# Designing a minibinder against pyrophosphatase PpaX

The target was pyrophosphatase PpaX from Planococcaceae.

Target sequence: MIKAILFDFDRTIMDRDTALNNYIHEQYERLFQLENIQKQPFIDRFIELDAQGYVWKDVVYSTLIKEWNLPYSMEELVKEYEDNFQKFAVGFPDIEMVLKKLKEQGYLLGLVTNGRVGHQRNNVIKLGIDSLFDCIVVSDEVGMRKPDANIFNYALDILNVLPNEAIYVGDHLINDVQASNDVGMISVWIKDPSYKEDSKADYVINQFDEVFDVVRTIENN

Starting binder sequence: MEYAVVKFRAKKGKNYDPIPIDGSDEFIEKLKEAYEEFGFSVEIESGLSVEEAYEAAKEFLKEIR

Every structure and outcome here was predicted by computation, and none was measured in a laboratory.

## Helix 2 and the charged residues

Trial 1 introduced A53K and Y54F into the starting binder, the first incumbent, and the predicted effect on binding was unfavorable. Both positions lay in helix 2. Binder A53 had rested on target I174, while binder Y54 had packed against target P147, I174, Q178, A179 and D182 and hydrogen-bonded to D182. Phenylalanine lacks the hydroxyl for that bond, and lysine puts a long, charged chain where a methyl group met a nonpolar surface. Either could have mattered, but the variant could not be placed reliably on the target, and it was discarded.

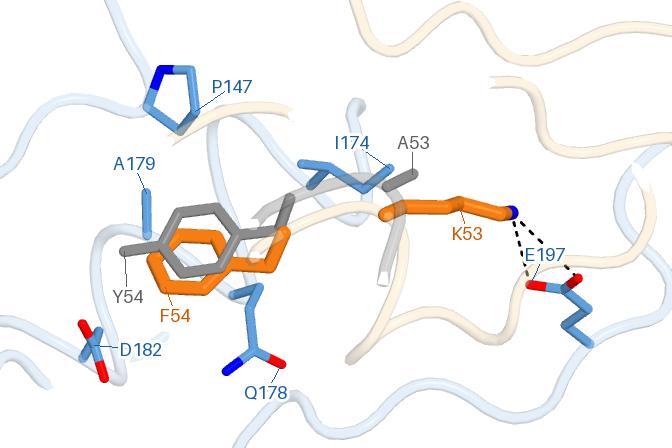
Binder mutations Y54F and A53K near target P147, I174, Q178 and D182, with old side chains in gray, new ones in orange and target residues in blue. Dashes in these pictures mark polar contacts in a single prediction; the description keeps to bonds found in a majority of the models.

Trial 2 combined E37L and R65E, and the binder's modelled hold on the target was essentially unchanged. In helix 1, binder E37 had formed a salt bridge with target K66, which the leucine reached through a backbone hydrogen bond instead. At the binder's C terminus, R65 had paired with target D148, and the glutamate put like charges together. Binder D22 and F27 gained packing on target Y195 and Y54, respectively. The salt bridges may have contributed little, or the new packing may have offset their loss. The incumbent stayed.

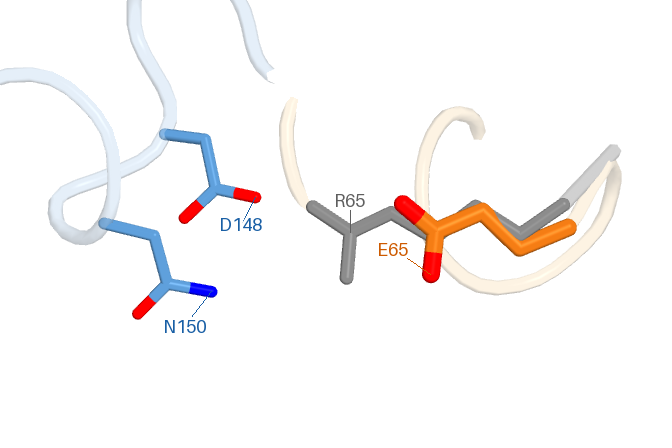
Binder mutation R65E beside target D148 and N150.

In trial 3, with K12E and E51K in place, predicted binding was stronger than for the incumbent. Binder position 12, in a loop, had no persistent target contact with either side chain. In helix 2, binder E51 gave up a salt bridge with target K200, and the lysine only grazed target Q178. These contacts did not explain the gain, and the paired charge reversals left the net charge unchanged. Both mutations were carried forward.

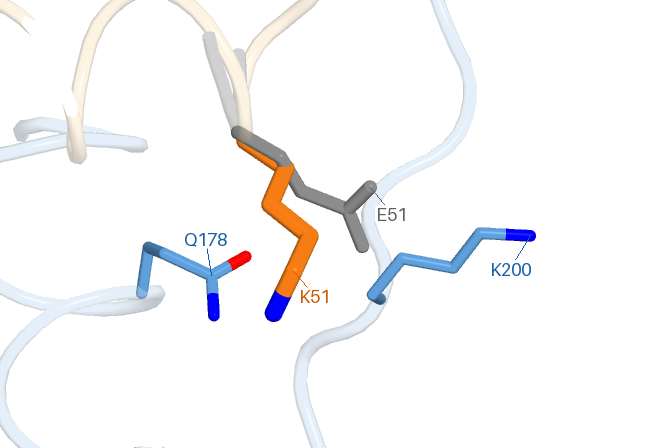
Binder mutation E51K with target Q178 and K200.

## The binder's tyrosines

Trial 4 made Y16I and Y54L, giving a variant that was predicted to bind less well. In strand 2, binder I16 packed on target W56 as the tyrosine had. Binder L54 lay against target P147, I174, Q178 and A179 but no longer reached D182. Nearby, binder K58 lost its salt bridge to target D182 and binder A57 left target P147, although binder K51 settled against target Q178. Leucine apparently supplied nonpolar bulk without the reach or hydroxyl to engage the aspartate, though Y16I may have shared the cost. Neither mutation was kept.

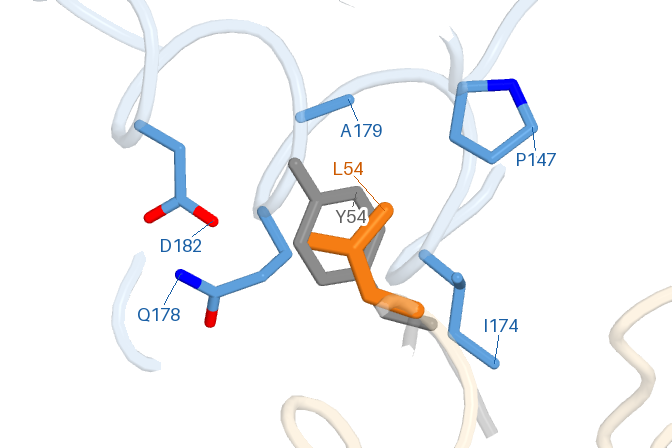
Binder mutation Y54L among target P147, I174, Q178, A179 and D182.

Trial 5 paired D17L with Y54R, which seemed in the prediction to strongly disfavor complex formation relative to the incumbent. Binder D17, in strand 2, had packed on target R145 and formed a salt bridge that leucine cannot make. Arginine at binder position 54 could in principle pair with target D182, but it is a poor substitute for an aromatic ring against target P147 and A179. No dependable bound arrangement emerged to test either explanation, and the pair was dropped.

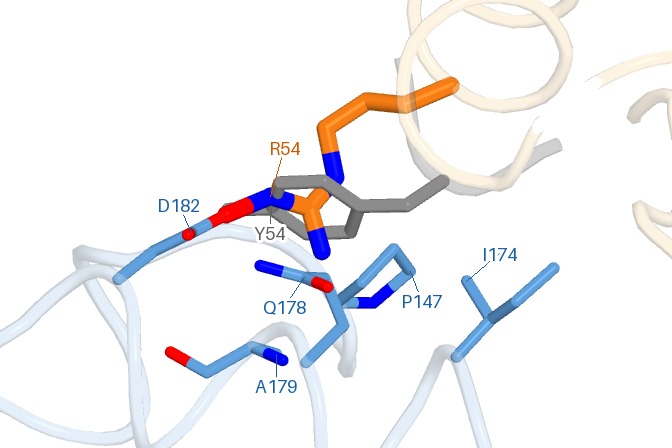
Binder mutation Y54R with target P147, I174, Q178, A179 and D182.

Trial 6 tested Y16F and Y54D, and their computed effect on binding was unfavorable. Phenylalanine preserved the kind of ring that binder Y16 had laid on target W56. Aspartate at binder position 54 was the more drastic change, removing the ring and bringing negative charge toward target D182. That made Y54D the likelier cause, but the variant's position on the target was too uncertain to confirm it. The incumbent was retained.

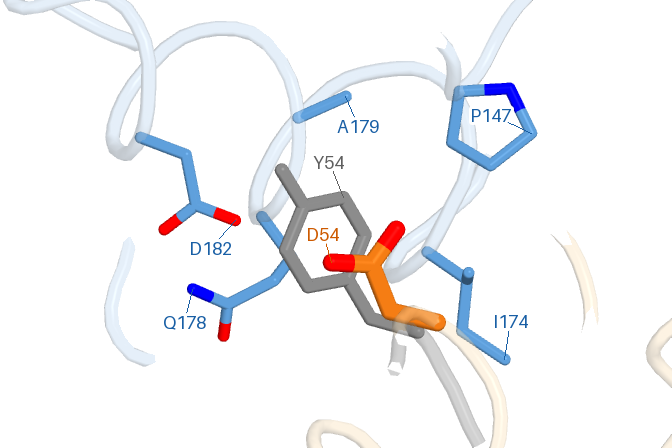
Binder mutation Y54D with target P147, Q178, A179 and D182.

Trial 7 made the single mutation Y35R, and the binder's predicted hold on the target was weaker. Binder Y35, in helix 1, had packed on target V55 and V59 and hydrogen-bonded to the backbone of target W56. Of these partners, arginine kept only V59. Binder F38 also lost its packing on target D58, which took a hydrogen bond from binder Y16. A charged side chain probably suited this valine-rich surface poorly, and the mutation was not adopted.

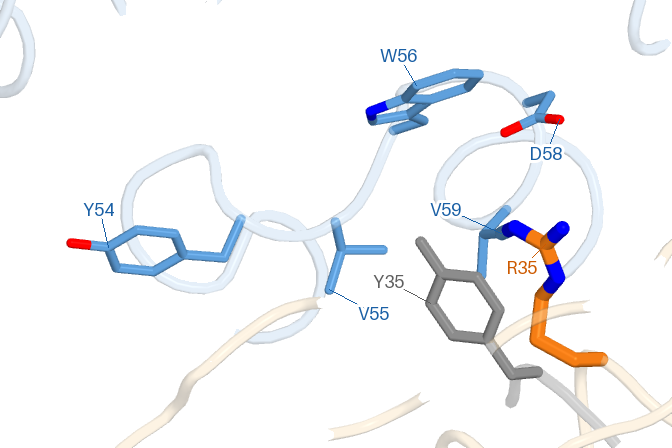
Binder mutation Y35R against target V55, W56, D58 and V59.

With the trial 8 mutations P20N and Y54K in place, computed binding was much weaker than for the incumbent. Binder P20, in strand 2, had packed on target H172 and I174 and made a backbone hydrogen bond to H172. Asparagine is more polar and leaves the backbone freer, while lysine at binder position 54 offers a flexible chain in place of a broad ring. Neighboring parts of the interface may thus have been disturbed together, but no trustworthy complex was obtained. Both mutations were set aside.

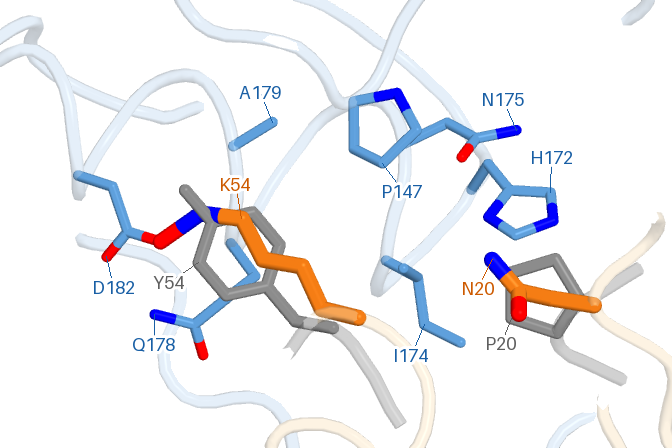
Binder mutations Y54K and P20N near target P147, H172, I174 and D182.

Trial 9 introduced Y3F and E33K, and this variant was predicted to bind better. Binder Y3, in the N-terminal loop, had packed on target I174, whereas the phenylalanine also reached target L173 and Y195. Binder position 33, in helix 1, had no lasting contact before or after. Elsewhere, binder F27 gained packing on target Y54, and binder L31 shifted to that residue from target V55. Losing the hydroxyl plausibly let the ring sit more fully on a nonpolar patch, although E33K was not tested separately. The double mutant became the incumbent.

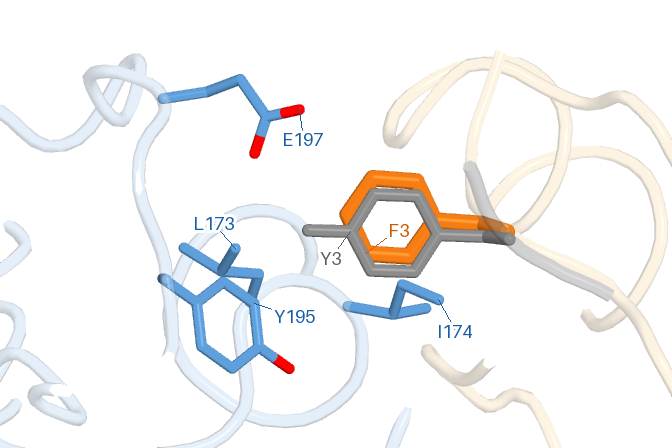
Binder mutation Y3F beside target L173, I174, Y195 and E197.

In trial 10, E2Y and Y35M seemed to leave predicted complex formation largely unaffected. Binder position 2 made no regular contact as either residue. Binder M35 kept the tyrosine's packing on target V55 and V59 but lost its packing on W56 and its hydrogen bonds to the target backbone at Y54 and W56. Binder Y16 gained a bond to the W56 backbone, while binder F27 and L31 left target Y54. Taken with Y35R, this suggested that nonpolar coverage of the valines mattered more than the hydroxyl. The incumbent stood.

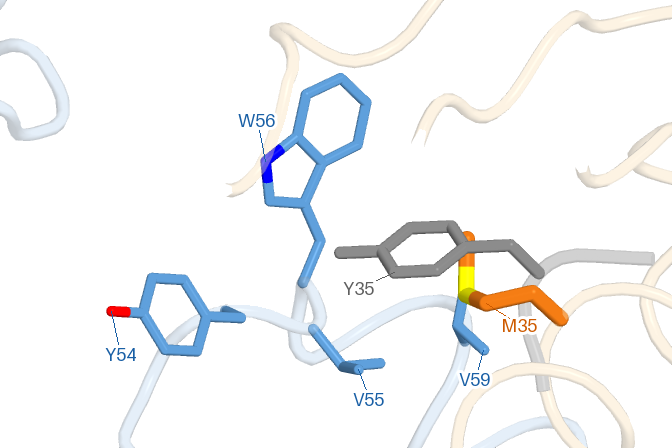
Binder mutation Y35M against target Y54, V55, W56 and V59.

## Helix packing, strand 2 and the adjoining loop

Trial 11 combined F38K and A53F, with a strongly unfavorable effect on predicted binding. Binder F38, in helix 1, had covered target D58, V59, S62 and M74, and lysine would match the valine and methionine poorly. Phenylalanine at binder position 53 may have been too bulky for the space beside target I174, as lysine may have been in trial 1. The variant had no reliable binding geometry, the two effects could not be separated, and neither mutation was kept.

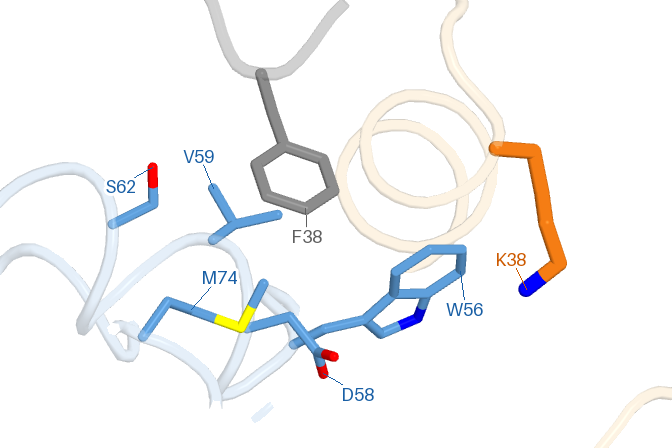
Binder mutation F38K near target D58, V59, S62 and M74, with the variant laid onto the earlier design's pose.

Trial 12 made P18F and I21V in strand 2, and the binder's modelled hold on the target was stronger. Binder position 18 showed no consistent contact with either side chain, and shortening binder I21 to valine removed its packing on target Y54. Binder F3 also lost packing on target Y195, as did binder D17 on target R145. The contacts therefore offered no explanation. Phenylalanine and valine both suit strands, whereas proline usually does not, so the benefit may have arisen within the binder's own fold. Both mutations entered the incumbent.

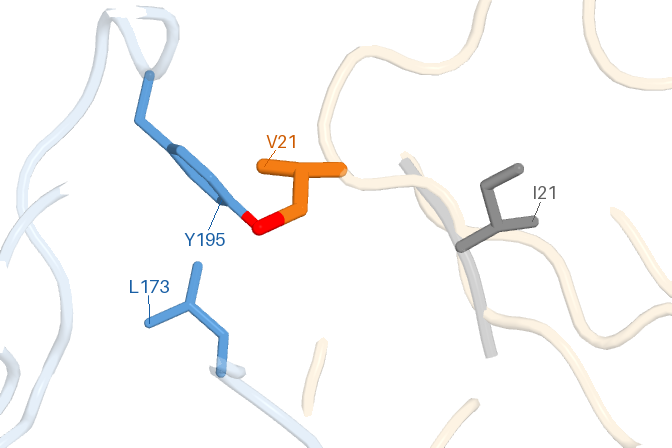
Binder mutation I21V with target L173 and Y195, the old binder laid onto the new pose.

In trial 13, with I19T and V21I in place, predicted binding was about the same as for the incumbent. Binder I19 had only brushed target Y54, and V21 had made no stable contact, while the threonine and the restored isoleucine both packed on that target tyrosine. The added contact brought no evident benefit. The result also hinted that P18F had mattered more than I21V in trial 12, although I19T confounded the comparison. The incumbent was unchanged.

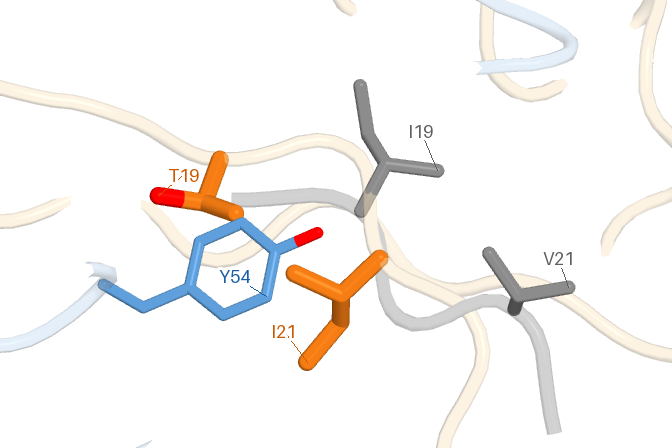
Binder mutations I19T and V21I beside target Y54, with the old binder laid onto the new pose.

Trial 14 tested A10Q alone, and the variant was expected to bind about as well as the incumbent. Neither alanine nor glutamine at this binder loop position made sustained contact with the target. The longer, polar side chain presumably found nothing to pair with or obstruct, and it was not carried forward.

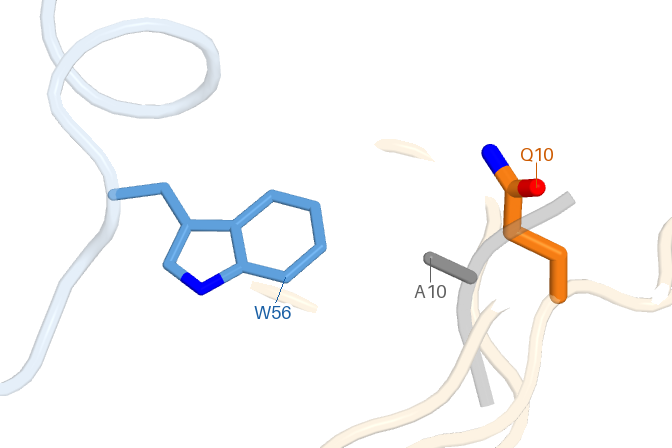
Binder mutation A10Q shown with target W56.

## The two helices and strand 2

Trial 15 introduced V50E, which seemed to favor formation of the modelled complex relative to the incumbent. Binder V50, in helix 2, had packed on target I174 and Q178. The glutamate packed on target L173 and Q178 and hydrogen-bonded to Q178 and S199. Binder M1 also gained contact with target L173, and binder A34 with target V55. Glutamate probably suited this boundary between nonpolar and polar surface because its methylene groups could pack while its carboxylate accepted hydrogen bonds. The variant became the incumbent.

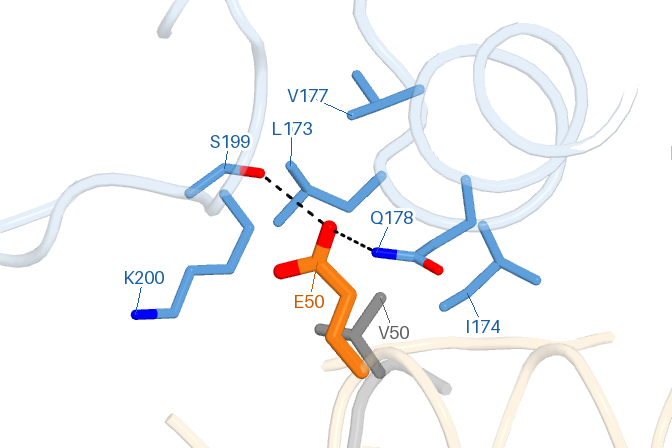
Binder mutation V50E among target L173, I174, Q178 and S199.

Trial 16 paired P20A with K51E, and the predicted effect on binding was unfavorable. Binder A20 kept the backbone hydrogen bond to target H172 and the packing on target I174, but lost the proline's packing on H172. Binder E51 regained its salt bridge with target K200 in place of the lysine's glancing contact with target Q178, yet binder E50 lost its hydrogen bonds to target Q178 and S199. The adjacent glutamates may have repelled each other, or the loss of proline may have loosened the fit. The pair was rejected.

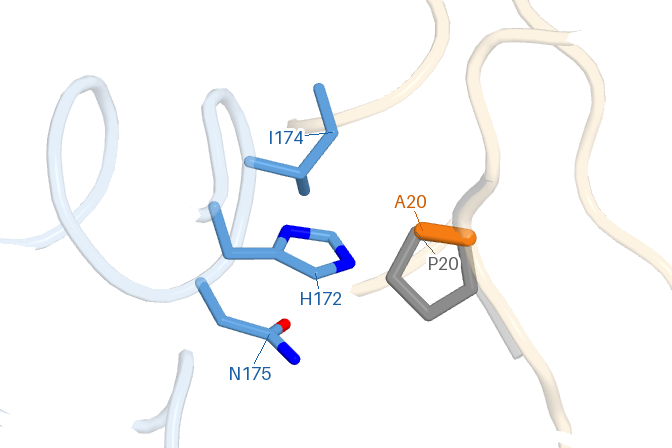
Binder mutation P20A beside target H172, I174 and N175.

Trial 17 made K58E alone, and the binder's computed hold on the target was much weaker. Binder K58, in helix 2, had formed a salt bridge with target D182. The glutamate instead hydrogen-bonded to the target backbone at D148 and A149, close to the negative charge of D148. Binder E50 lost its hydrogen bonds to target Q178 and S199 while gaining packing on target I174, and binder Y54 lost contact with I174. Reversing the charge beside these target aspartates apparently unsettled contacts along the helix. The lysine was retained.

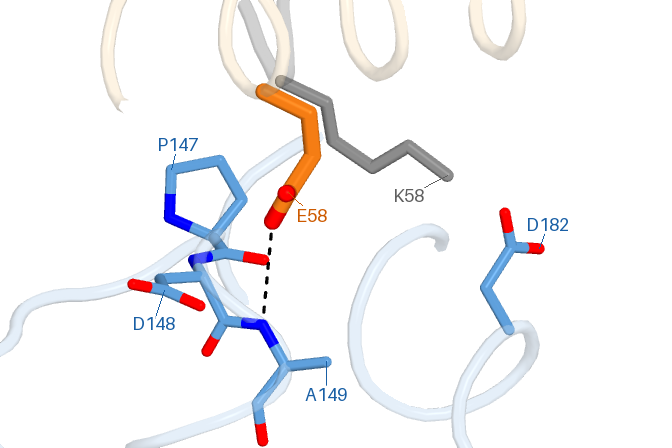
Binder mutation K58E with target P147, D148, A149 and D182.

With L31I in place in trial 18, predicted binding was much the same as for the incumbent. Binder L31, in helix 1, had packed on target Y54, and isoleucine reached target A51 and V55 as well. The surface seemed to accept either nonpolar isomer without rewarding the wider contact, so leucine stayed.

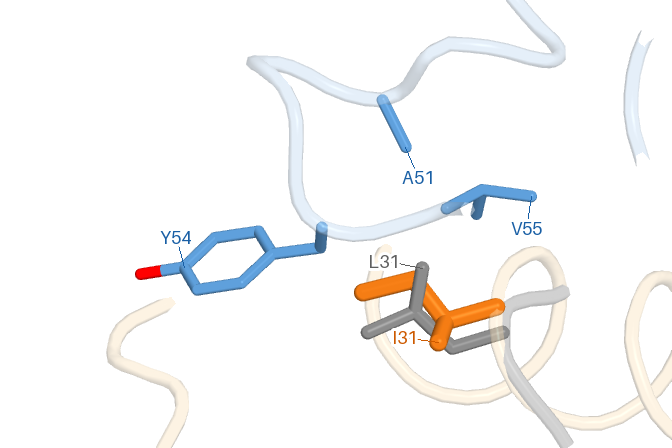
Binder mutation L31I against target A51, Y54 and V55.

## The complete interface

The best design was the incumbent from trial 15, carrying Y3F, K12E, P18F, I21V, E33K, V50E and E51K. It was predicted to bind far better than the starting design, with a confidently modelled interface. In this model binder F18 packed on target R145 and P147, and binder V21 on target Y54, contacts not evident when those mutations were introduced.

Final binder sequence: MEFAVVKFRAKEGKNYDFIPVDGSDEFIEKLKKAYEEFGFSVEIESGLSEKEAYEAAKEFLKEIR

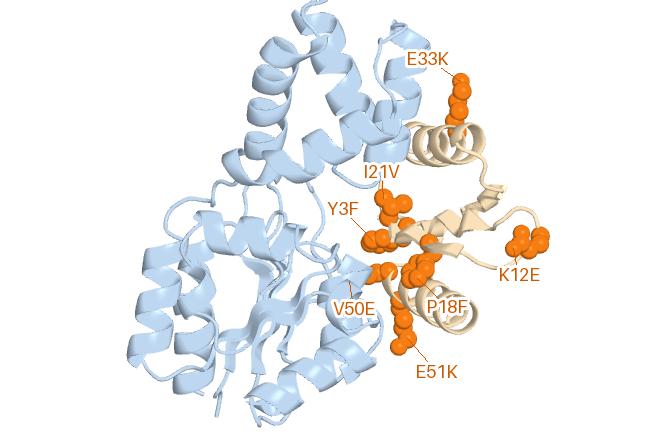
The whole final complex, with the target in pale blue, the binder in pale orange and side chains that differ from the start as orange spheres.

## What the target wants from a binder

Along helix 2, the predictions favored binder Y54, with its ring against target P147, I174 and A179 and its hydroxyl at D182. Every replacement fared worse, though each came with a second mutation. The best-isolated preferences were for lysine over glutamate at binder position 58, facing target D182, and glutamate over valine at position 50, reaching target Q178 and S199. A small residue at binder position 53 and lysine at 51 were supported only by paired mutations.

On helix 1, the predictions favored nonpolar coverage of target Y54, V55, V59 and M74: leucine or isoleucine at binder position 31, tyrosine or methionine at 35, and probably phenylalanine at 38. Elsewhere, paired mutations pointed to binder F3 on target L173 and I174, P20 against target H172, D17 opposite target R145, and F18 in strand 2.

The changes to avoid, on these predictions, were charge at binder position 58 that matched the target's aspartates, charged side chains on the nonpolar patches, and probably bulk at binder position 53. Extra contacts alone did not reliably improve predicted binding, and the salt bridges at binder positions 37, 51 and 65 appeared dispensable.